The target is a calcineurin-like phosphoesterase domain-containing protein from Candidatus Woesearchaeota.

Target sequence: MKLVAFVDLHADGRRLKQLRMLVQREKPSLLLCAGDISVFEQGLGEMLFAINQMGKAVIVHGNHESEERMADLAGFFEDISFVHNGFIVHENVAIVGHGGGGFDTRDRSFERTGKKLHRALAKHKGKSIFIMHAPPYGTALDAIMDGHRGSKSYREFIEKAQPDLAICGHFHEHAGKEDRIGKTRVINPGPRGMVIEL

Starting nanobody, numbered sequentially along the chain: EVQLVESGGGLVQPGGSLRLSCTASGMFSIILMMGWYRQAPGNQRELAATITNGGRTNYADSVKGRFTISRDKNTVYLQMNSLKPEDTAVYYCHLAALIPGLGLEHYWGQGTQVTVSS

Folding the sequences together gives this model.
Amino acid sequence: MKLVAFVDLHADGRRLKQLRMLVQREKPSLLLCAGDISVFEQGLGEMLFAINQMGKAVIVHGNHESEERMADLAGFFEDISFVHNGFIVHENVAIVGHGGGGFDTRDRSFERTGKKLHRALAKHKGKSIFIMHAPPYGTALDAIMDGHRGSKSYREFIEKAQPDLAICGHFHEHAGKEDRIGKTRVINPGPRGMVIEL
Amino acid sequence: EVQLVESGGGLVQPGGSLRLSCTASGMFSIILMMGWYRQAPGNQRELAATITNGGRTNYADSVKGRFTISRDKNTVYLQMNSLKPEDTAVYYCHLAALIPGLGLEHYWGQGTQVTVSS
Repeated sequence: MKLVAFVDLHADGRRLKQLRMLVQREKPSLLLCAGDISVFEQGLGEMLFAINQMGKAVIVHGNHESEERMADLAGFFEDISFVHNGFIVHENVAIVGHGGGGFDTRDRSFERTGKKLHRALAKHKGKSIFIMHAPPYGTALDAIMDGHRGSKSYREFIEKAQPDLAICGHFHEHAGKEDRIGKTRVINPGPRGMVIEL
Repeated sequence: EVQLVESGGGLVQPGGSLRLSCTASGMFSIILMMGWYRQAPGNQRELAATITNGGRTNYADSVKGRFTISRDKNTVYLQMNSLKPEDTAVYYCHLAALIPGLGLEHYWGQGTQVTVSS
């Protein structure tokens, strides 16, 4: 299954045009977005419309979208799935998501809801993907100066659930990079996007 | 300044047909959804049919197979066939649209009466 993953568009028309060209060339079966498609919700509806015209998408919100506003607007598009605190199955791939965050190393609410997401992944016999916005702690994707600013809660979830792929953004300087946590491939696809074969 | 202009209501006998139309005008960037809701005397307003920007339709169970919603640009139509006395209601046009500077807004028409009676 061919995917295109992206994040951090921030309603930028040039980024959107470049992404559309990639999608037209690669013809993925699914788009994955790790959030920050708007500028503090400005342009969110128009960006969702544009993403829906490119294909079927699974998204989480970032720091520039509230959970409530993203859910409300995404609901108008049958080919967009907002998966914060939930999961879906697409062509035998389980996709779980948790959006927002990016400033705290721990999220106690996620640590509680993550148990449900882990149980959903454990029952699935196919490939699995975790979409987050903030990166997990302790990778090349959250390195700032000589430390790490990522989520320990997300890292622990990945260590336990071991999805095949984890997608994040938030730290723009790490766009295009990848790392691993155990067997899990962890990527920051950036606004230009990454093509993924699963 | 968004306006919805409805037409096509009236009196019809059971088994008859009517076609409602509603045209949206004003300053909006994207129409997300248009639809028809109805309200019989003493009842709450209920969905009859909707159509998204992409053309996906949704119908209340009570009208499925008898009503057909369609859209041409800023105009939405409701073809109502095999009408029953239970379809008697005021039919309201609904628009969900993105408005420059405001985001998502909802608009309603003033309603058009449909009466099904022998």

All structures here are computed models, and the binding outcomes drawn from them are predictions, not measurements.

## Mutant 1: position 106

Arginine in place of the binder's His106, in CDR3, is judged beneficial to predicted binding. Histidine only grazes the target's Phe76, whereas the longer, positively charged arginine forms a salt bridge with the target's Asp72. That charge pairing probably explains the gain, and the mutant becomes the best design so far.

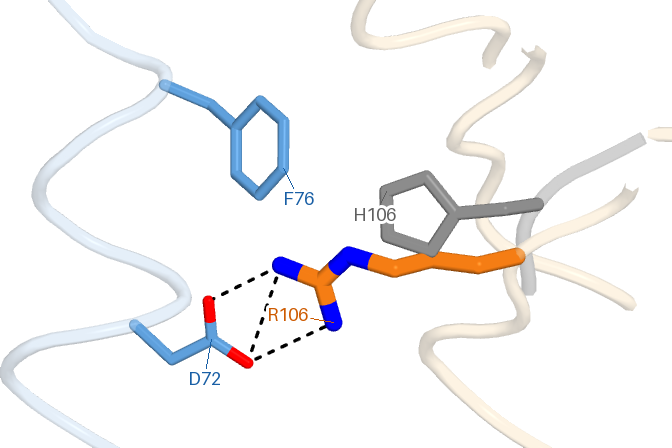
Arginine in place of His106 near the target's Asp72 and Phe76, with the old side chain gray, the new one orange and target residues blue. In every panel, a dashed line is a polar contact in that particular model; the discussion ignores those that don't recur across predictions.

## Mutant 2: position 32

Next to the best design so far, the mutant with isoleucine in place of Leu32 is predicted to bind far worse. This CDR1 leucine rests against the target's Phe76 and Phe77, and the mutant has no reliable docked model. Isoleucine is equally hydrophobic but branches nearer the backbone, so shape may matter here. Leu32 stays.

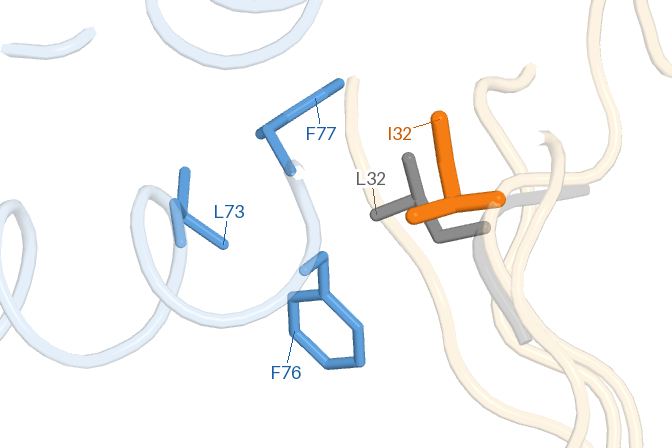
Isoleucine in place of Leu32, with the target's Leu73, Phe76 and Phe77.

## Mutant 3: positions 32, 56, 104 and 106

The mutant with isoleucine in place of Leu32, lysine in place of Arg56, proline in place of Leu104 and serine in place of Arg106 is expected to be a far weaker binder than the best design so far. It cannot be placed confidently on the target. Arg56, in CDR2, had touched the target's Glu78, and Leu104, in CDR3, its Leu73 and Phe76. Serine cannot keep the salt bridge, but Ile32 is already damaging alone, so the other mutations cannot be judged. None is kept.

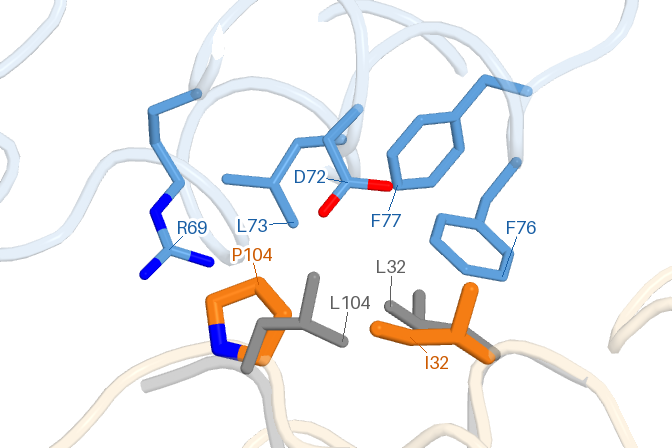
Proline in place of Leu104 and isoleucine in place of Leu32, laid onto the earlier design's pose beside the target's Leu73, Phe76 and Phe77.

## Mutant 4: positions 29, 53, 104 and 106

Proline in place of both Ser29 and Asn53, phenylalanine in place of Leu104 and glutamine in place of Arg106 are together judged highly detrimental to predicted binding. No dependable complex emerges. Ser29 (CDR1) and Asn53 (CDR2) had only brushed the target's Glu46 and Phe49, respectively. Prolines could distort those loops, and glutamine lacks arginine's charge, but the cause is not isolated and all are dropped.

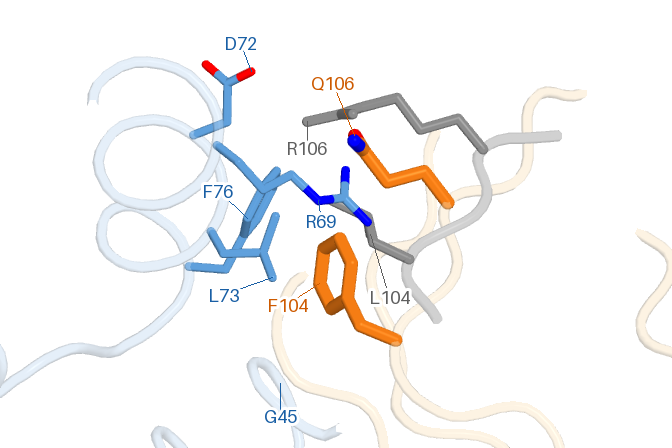
Phenylalanine in place of Leu104 and glutamine in place of Arg106, with the target's Asp72, Leu73 and Phe76.

## Mutant 5: position 104

Next to the best design so far, the mutant with tryptophan in place of Leu104 is predicted to bind far worse. Leucine's contact with the target's Leu73 and Phe76 gives way to an uncertain binding mode. The large indole ring may be hard to accommodate with the binder's other residues as they stand, so leucine remains.

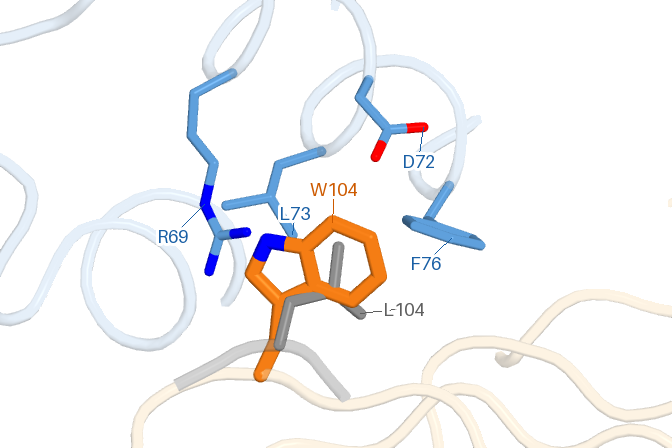
Tryptophan in place of Leu104, with the target's Arg69, Asp72, Leu73 and Phe76.

## Mutant 6: position 98

The mutant with alanine in place of Leu98, set against the best design so far, is a far weaker binder in the prediction. This CDR3 leucine covers the target's helical Gly45 and Glu46, and the mutant finds no convincing orientation. Glycine leaves room for a partner's side chain, and alanine is probably too small to fill it. The mutation is discarded.

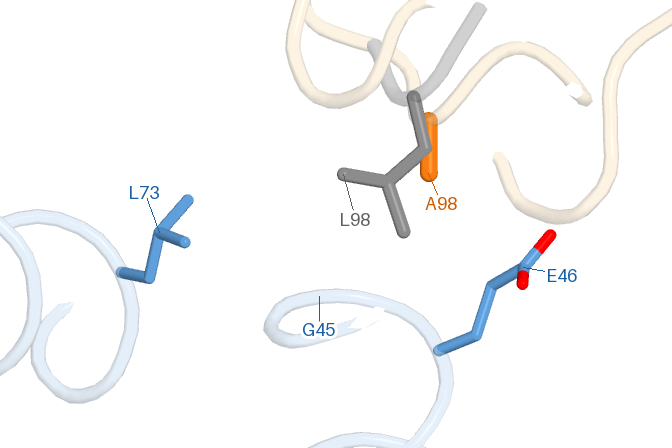
Alanine in place of Leu98, with the target's Gly45, Glu46 and Leu73.

## Mutant 7: position 52

Arginine in place of Thr52, in CDR2, is judged roughly inconsequential for predicted binding. Threonine skims the target's Phe76, while arginine hydrogen-bonds to the backbone of its Gly75. An exposed hydrogen bond may do little more than replace one made with water. Thr52 is retained.

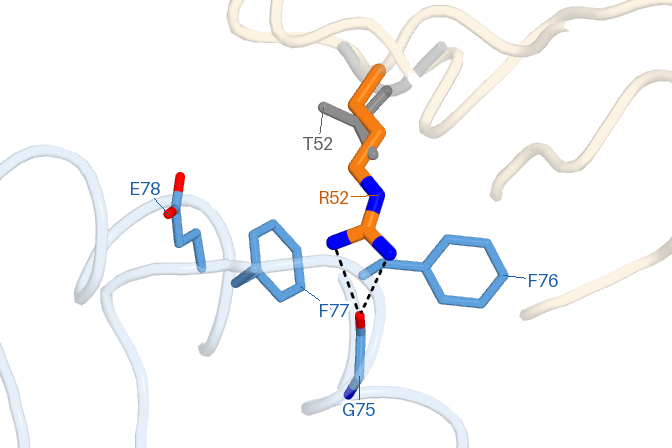
Arginine in place of Thr52, with the target's Gly75, Phe76 and Glu78.

## Mutant 8: position 104

Next to the best design so far, the mutant with histidine in place of Leu104 is expected to bind far worse. Its placement on the target is unresolved. A polar ring is plausibly a poor substitute for leucine against the target's hydrophobic Leu73 and Phe76, and it is not adopted.

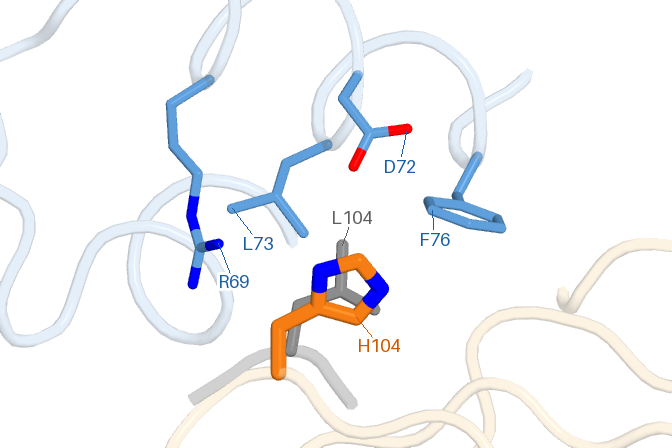
Histidine in place of Leu104, with the target's Asp72, Leu73 and Phe76.

## Mutant 9: position 29

The mutant with glycine in place of Ser29, set against the best design so far, is predicted to be a far weaker binder. Serine makes only glancing contact with the target's Glu46, and glycine makes no lasting contact. So small a loss does not explain the result, though glycine may loosen CDR1. Ser29 stays.

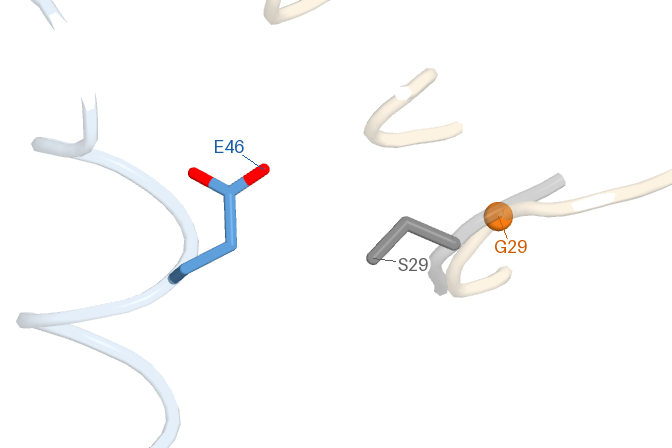
Glycine in place of Ser29, with the target's Glu46.

## Mutant 10: position 53

Valine in place of Asn53 is judged beneficial to predicted binding. Asparagine hardly reaches the target's Phe49, but valine nestles against both Phe49 and Phe77, and the binder's Ser29 settles against the target's Glu46. A compact hydrocarbon likely suits these aromatic rings better than a polar amide does. Carrying Val53 and Arg106, this is now the best design so far.

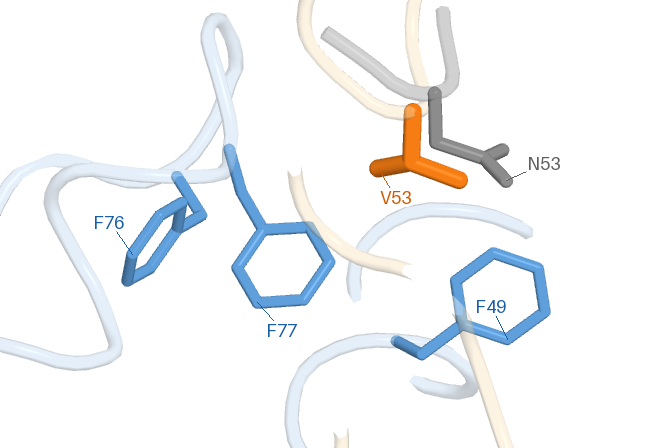
Valine in place of Asn53, with the target's Phe49, Phe76 and Phe77.

## Mutant 11: positions 33, 102, 104 and 106

Next to the best design so far, the mutant with arginine in place of Met33, phenylalanine in place of Leu102, isoleucine in place of Leu104 and lysine in place of Arg106 is predicted to bind far worse. No trustworthy arrangement is found. Met33, in CDR1, had lain against the target's Phe76, while Leu102, in CDR3, had no persistent contact. A charge at 33 could be costly beside that ring, but any of these mutations may contribute, and none is kept.

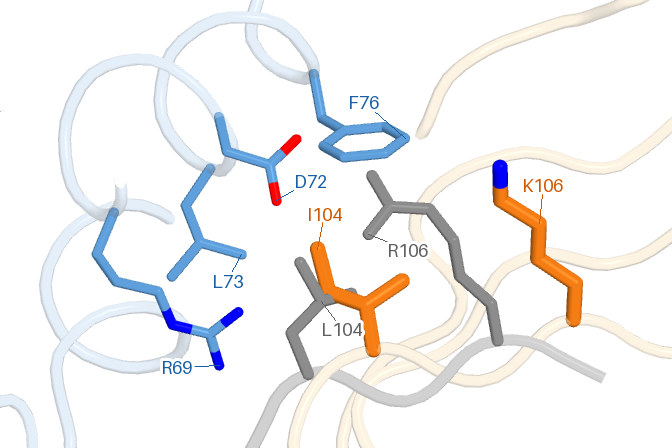
Isoleucine in place of Leu104 and lysine in place of Arg106, with the target's Asp72, Leu73 and Phe76.

## Mutant 12: position 104

The mutant with tryptophan in place of Leu104, now alongside Val53, is expected to be a far weaker binder than the best design so far. This time it docks. Tryptophan keeps leucine's contacts with the target's Leu73 and Phe76 and adds Asp72, while the binder's Ser29 loses its packing against the target's Glu46. That distant loss hints at a shifted fit, though the contacts do not fully explain the drop. Leu104 remains.

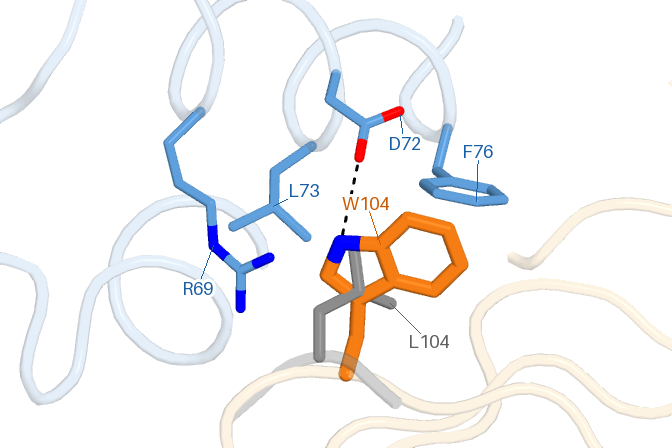
Tryptophan in place of Leu104 in the Val53 design, with the target's Asp72, Leu73 and Phe76.

## Mutant 13: positions 52, 56, 98 and 104

Arginine in place of Thr52, phenylalanine in place of Arg56, valine in place of Leu98 and tryptophan in place of Leu104 are together judged beneficial to predicted binding.

In CDR2, Arg52 takes over the hydrogen bond to the target's Gly75 backbone that Arg56 was making in the best design so far. It also lies along the target's Phe76 and forms a salt bridge with Glu78, against which the binder's Phe56 rests. In CDR3, Val98 still covers the target's Gly45 and Glu46. Trp104 leaves the target's Phe76, sits against Leu44, Arg69 and Leu73, and hydrogen-bonds to Asp72. Elsewhere, the binder's Leu32 gains the target's Leu73 and Arg106 gains Phe76, while Ser29 lets go of Glu46.

Alone, Arg52 was neutral and Trp104 harmful, so the mutations appear to depend on one another. Perhaps the smaller Val98 makes room for the indole, but no mutant isolates this. All four are carried forward in the new best design so far.

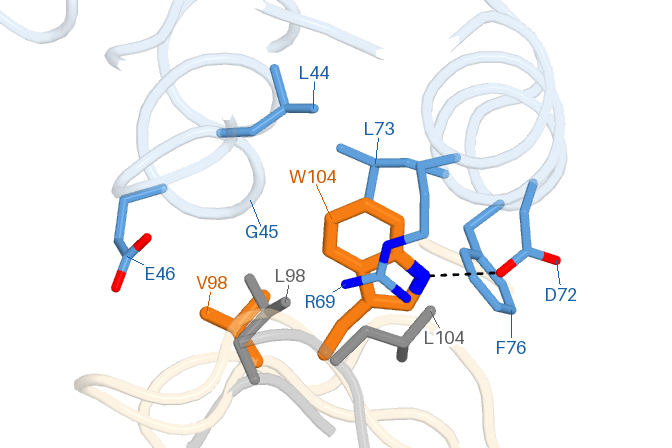
Tryptophan in place of Leu104 and valine in place of Leu98, with the target's Leu44, Gly45, Glu46, Arg69, Asp72 and Leu73.

## Mutant 14: positions 56, 96, 104 and 106

Next to the best design so far, the mutant with arginine in place of Phe56, serine in place of Ala96, methionine in place of Trp104 and alanine in place of Arg106 is predicted to bind far worse. Arg56 only grazes the target's Glu78, and Arg52 loses its salt bridge there. Ser96, in CDR3, meets the target's Phe76 as alanine did. Met104 touches the target's Leu73 and Phe76 but not Leu44, Arg69 or Asp72, and Ala106 has no stable contact. These losses probably outweigh small gains elsewhere, though no single mutation can be blamed. The set is rejected.

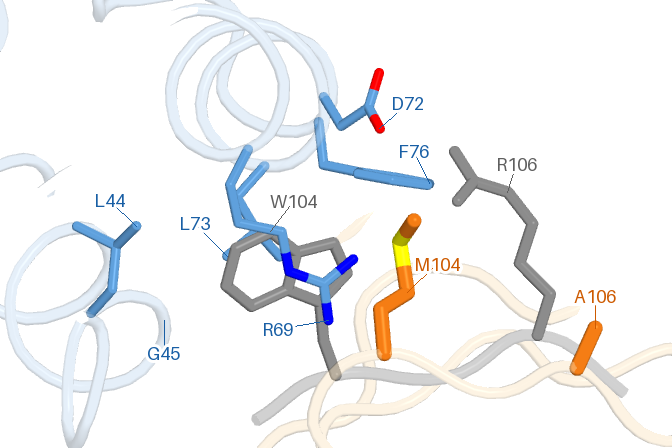
Methionine in place of Trp104 and alanine in place of Arg106, with the target's Leu44, Arg69, Asp72, Leu73 and Phe76.

## Mutant 15: position 106

The mutant with tyrosine in place of Arg106, set against the best design so far, is a weaker binder in the prediction. Tyrosine preserves the contact with the target's Phe76 but offers Asp72 a neutral hydrogen bond instead of a salt bridge. This suggests the charge itself matters, and Arg106 stays.

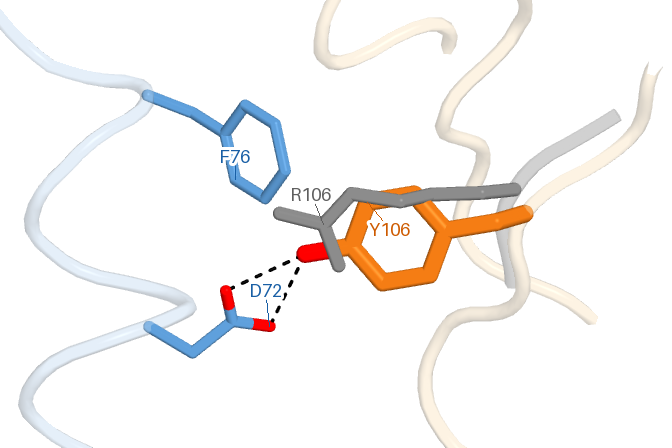
Tyrosine in place of Arg106, with the target's Asp72 and Phe76.

## Mutant 16: position 104

Valine in place of Trp104 is judged highly detrimental to predicted binding. Valine touches the target's Leu73 and makes a backbone hydrogen bond with Arg69, but gives up Leu44 and the bond to Asp72. The binder's Leu32 also loses the target's Leu73. Valine seems too short for the space tryptophan fills in this design, so Trp104 is kept.

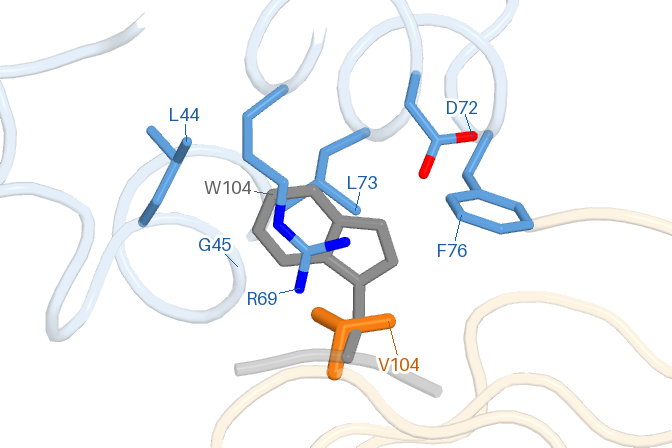
Valine in place of Trp104, with the target's Leu44, Arg69, Asp72 and Leu73.

## Mutant 17: position 96

Next to the best design so far, the mutant with isoleucine in place of Ala96 is expected to bind far worse. Both side chains meet the target's Phe76, but the surrounding contacts rearrange. The binder's Arg52 moves its hydrogen bond from the target's Gly75 backbone to that of Phe76, Val98 loses Glu46, and Trp104 loses Leu44. New contacts by the binder's Ser29 and Val53 do not compensate. The added bulk probably nudges the binder out of position, and Ala96 stays.

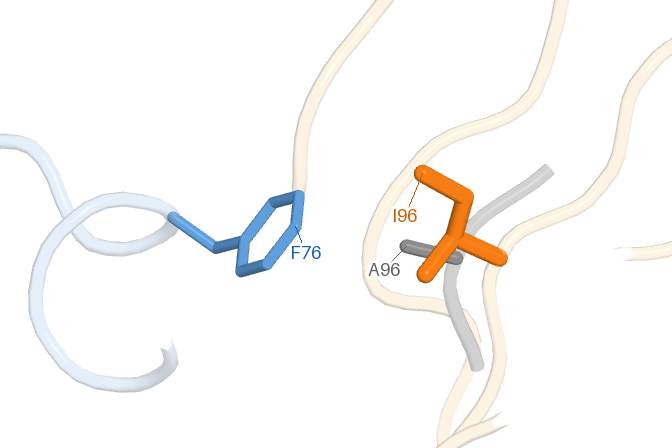
Isoleucine in place of Ala96, with the target's Phe76.

## The resulting design

Mutant 13 is the best overall, with a confidently modelled interface and far better predicted binding than the start. Its mutations are Arg52, Val53, Phe56, Val98, Trp104 and Arg106.

Final sequence: EVQLVESGGGLVQPGGSLRLSCTASGMFSIILMMGWYRQAPGNQRELAATIRVGGFTNYADSVKGRFTISRDKNTVYLQMNSLKPEDTAVYYCHLAAVIPGLGWERYWGQGTQVTVSS

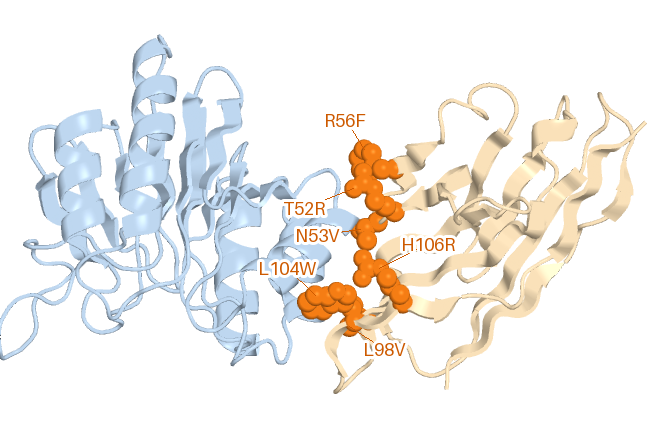
The whole final complex, with the target pale blue, the binder pale orange and the side chains that differ from the start as orange spheres.

## What this target wants

The predictions favor hydrophobic cover for the target's mostly helical patch of Phe49, Leu73, Phe76 and Phe77. The binder supplies it with Ile30 against Phe49, leucine at 32, methionine at 33, a compact valine at 53 and a small alanine at 96. Over the target's Gly45 and Glu46, binder position 98 appears to need more bulk than alanine.

They also favor positive charge facing the target's neighboring acids. Binder Arg106, paired with the target's Asp72, is the best-supported case, outperforming both histidine and tyrosine. Arg52, paired with the target's Glu78, and Trp104, reaching from Leu44 to Asp72, are favored only as part of a set with Phe56 and Val98.

The predictions argue against isoleucine at binder positions 32 or 96, glycine at 29, alanine at 98, and histidine or valine at 104. They also warn against introducing Trp104 by itself, since its benefit appears only in combination.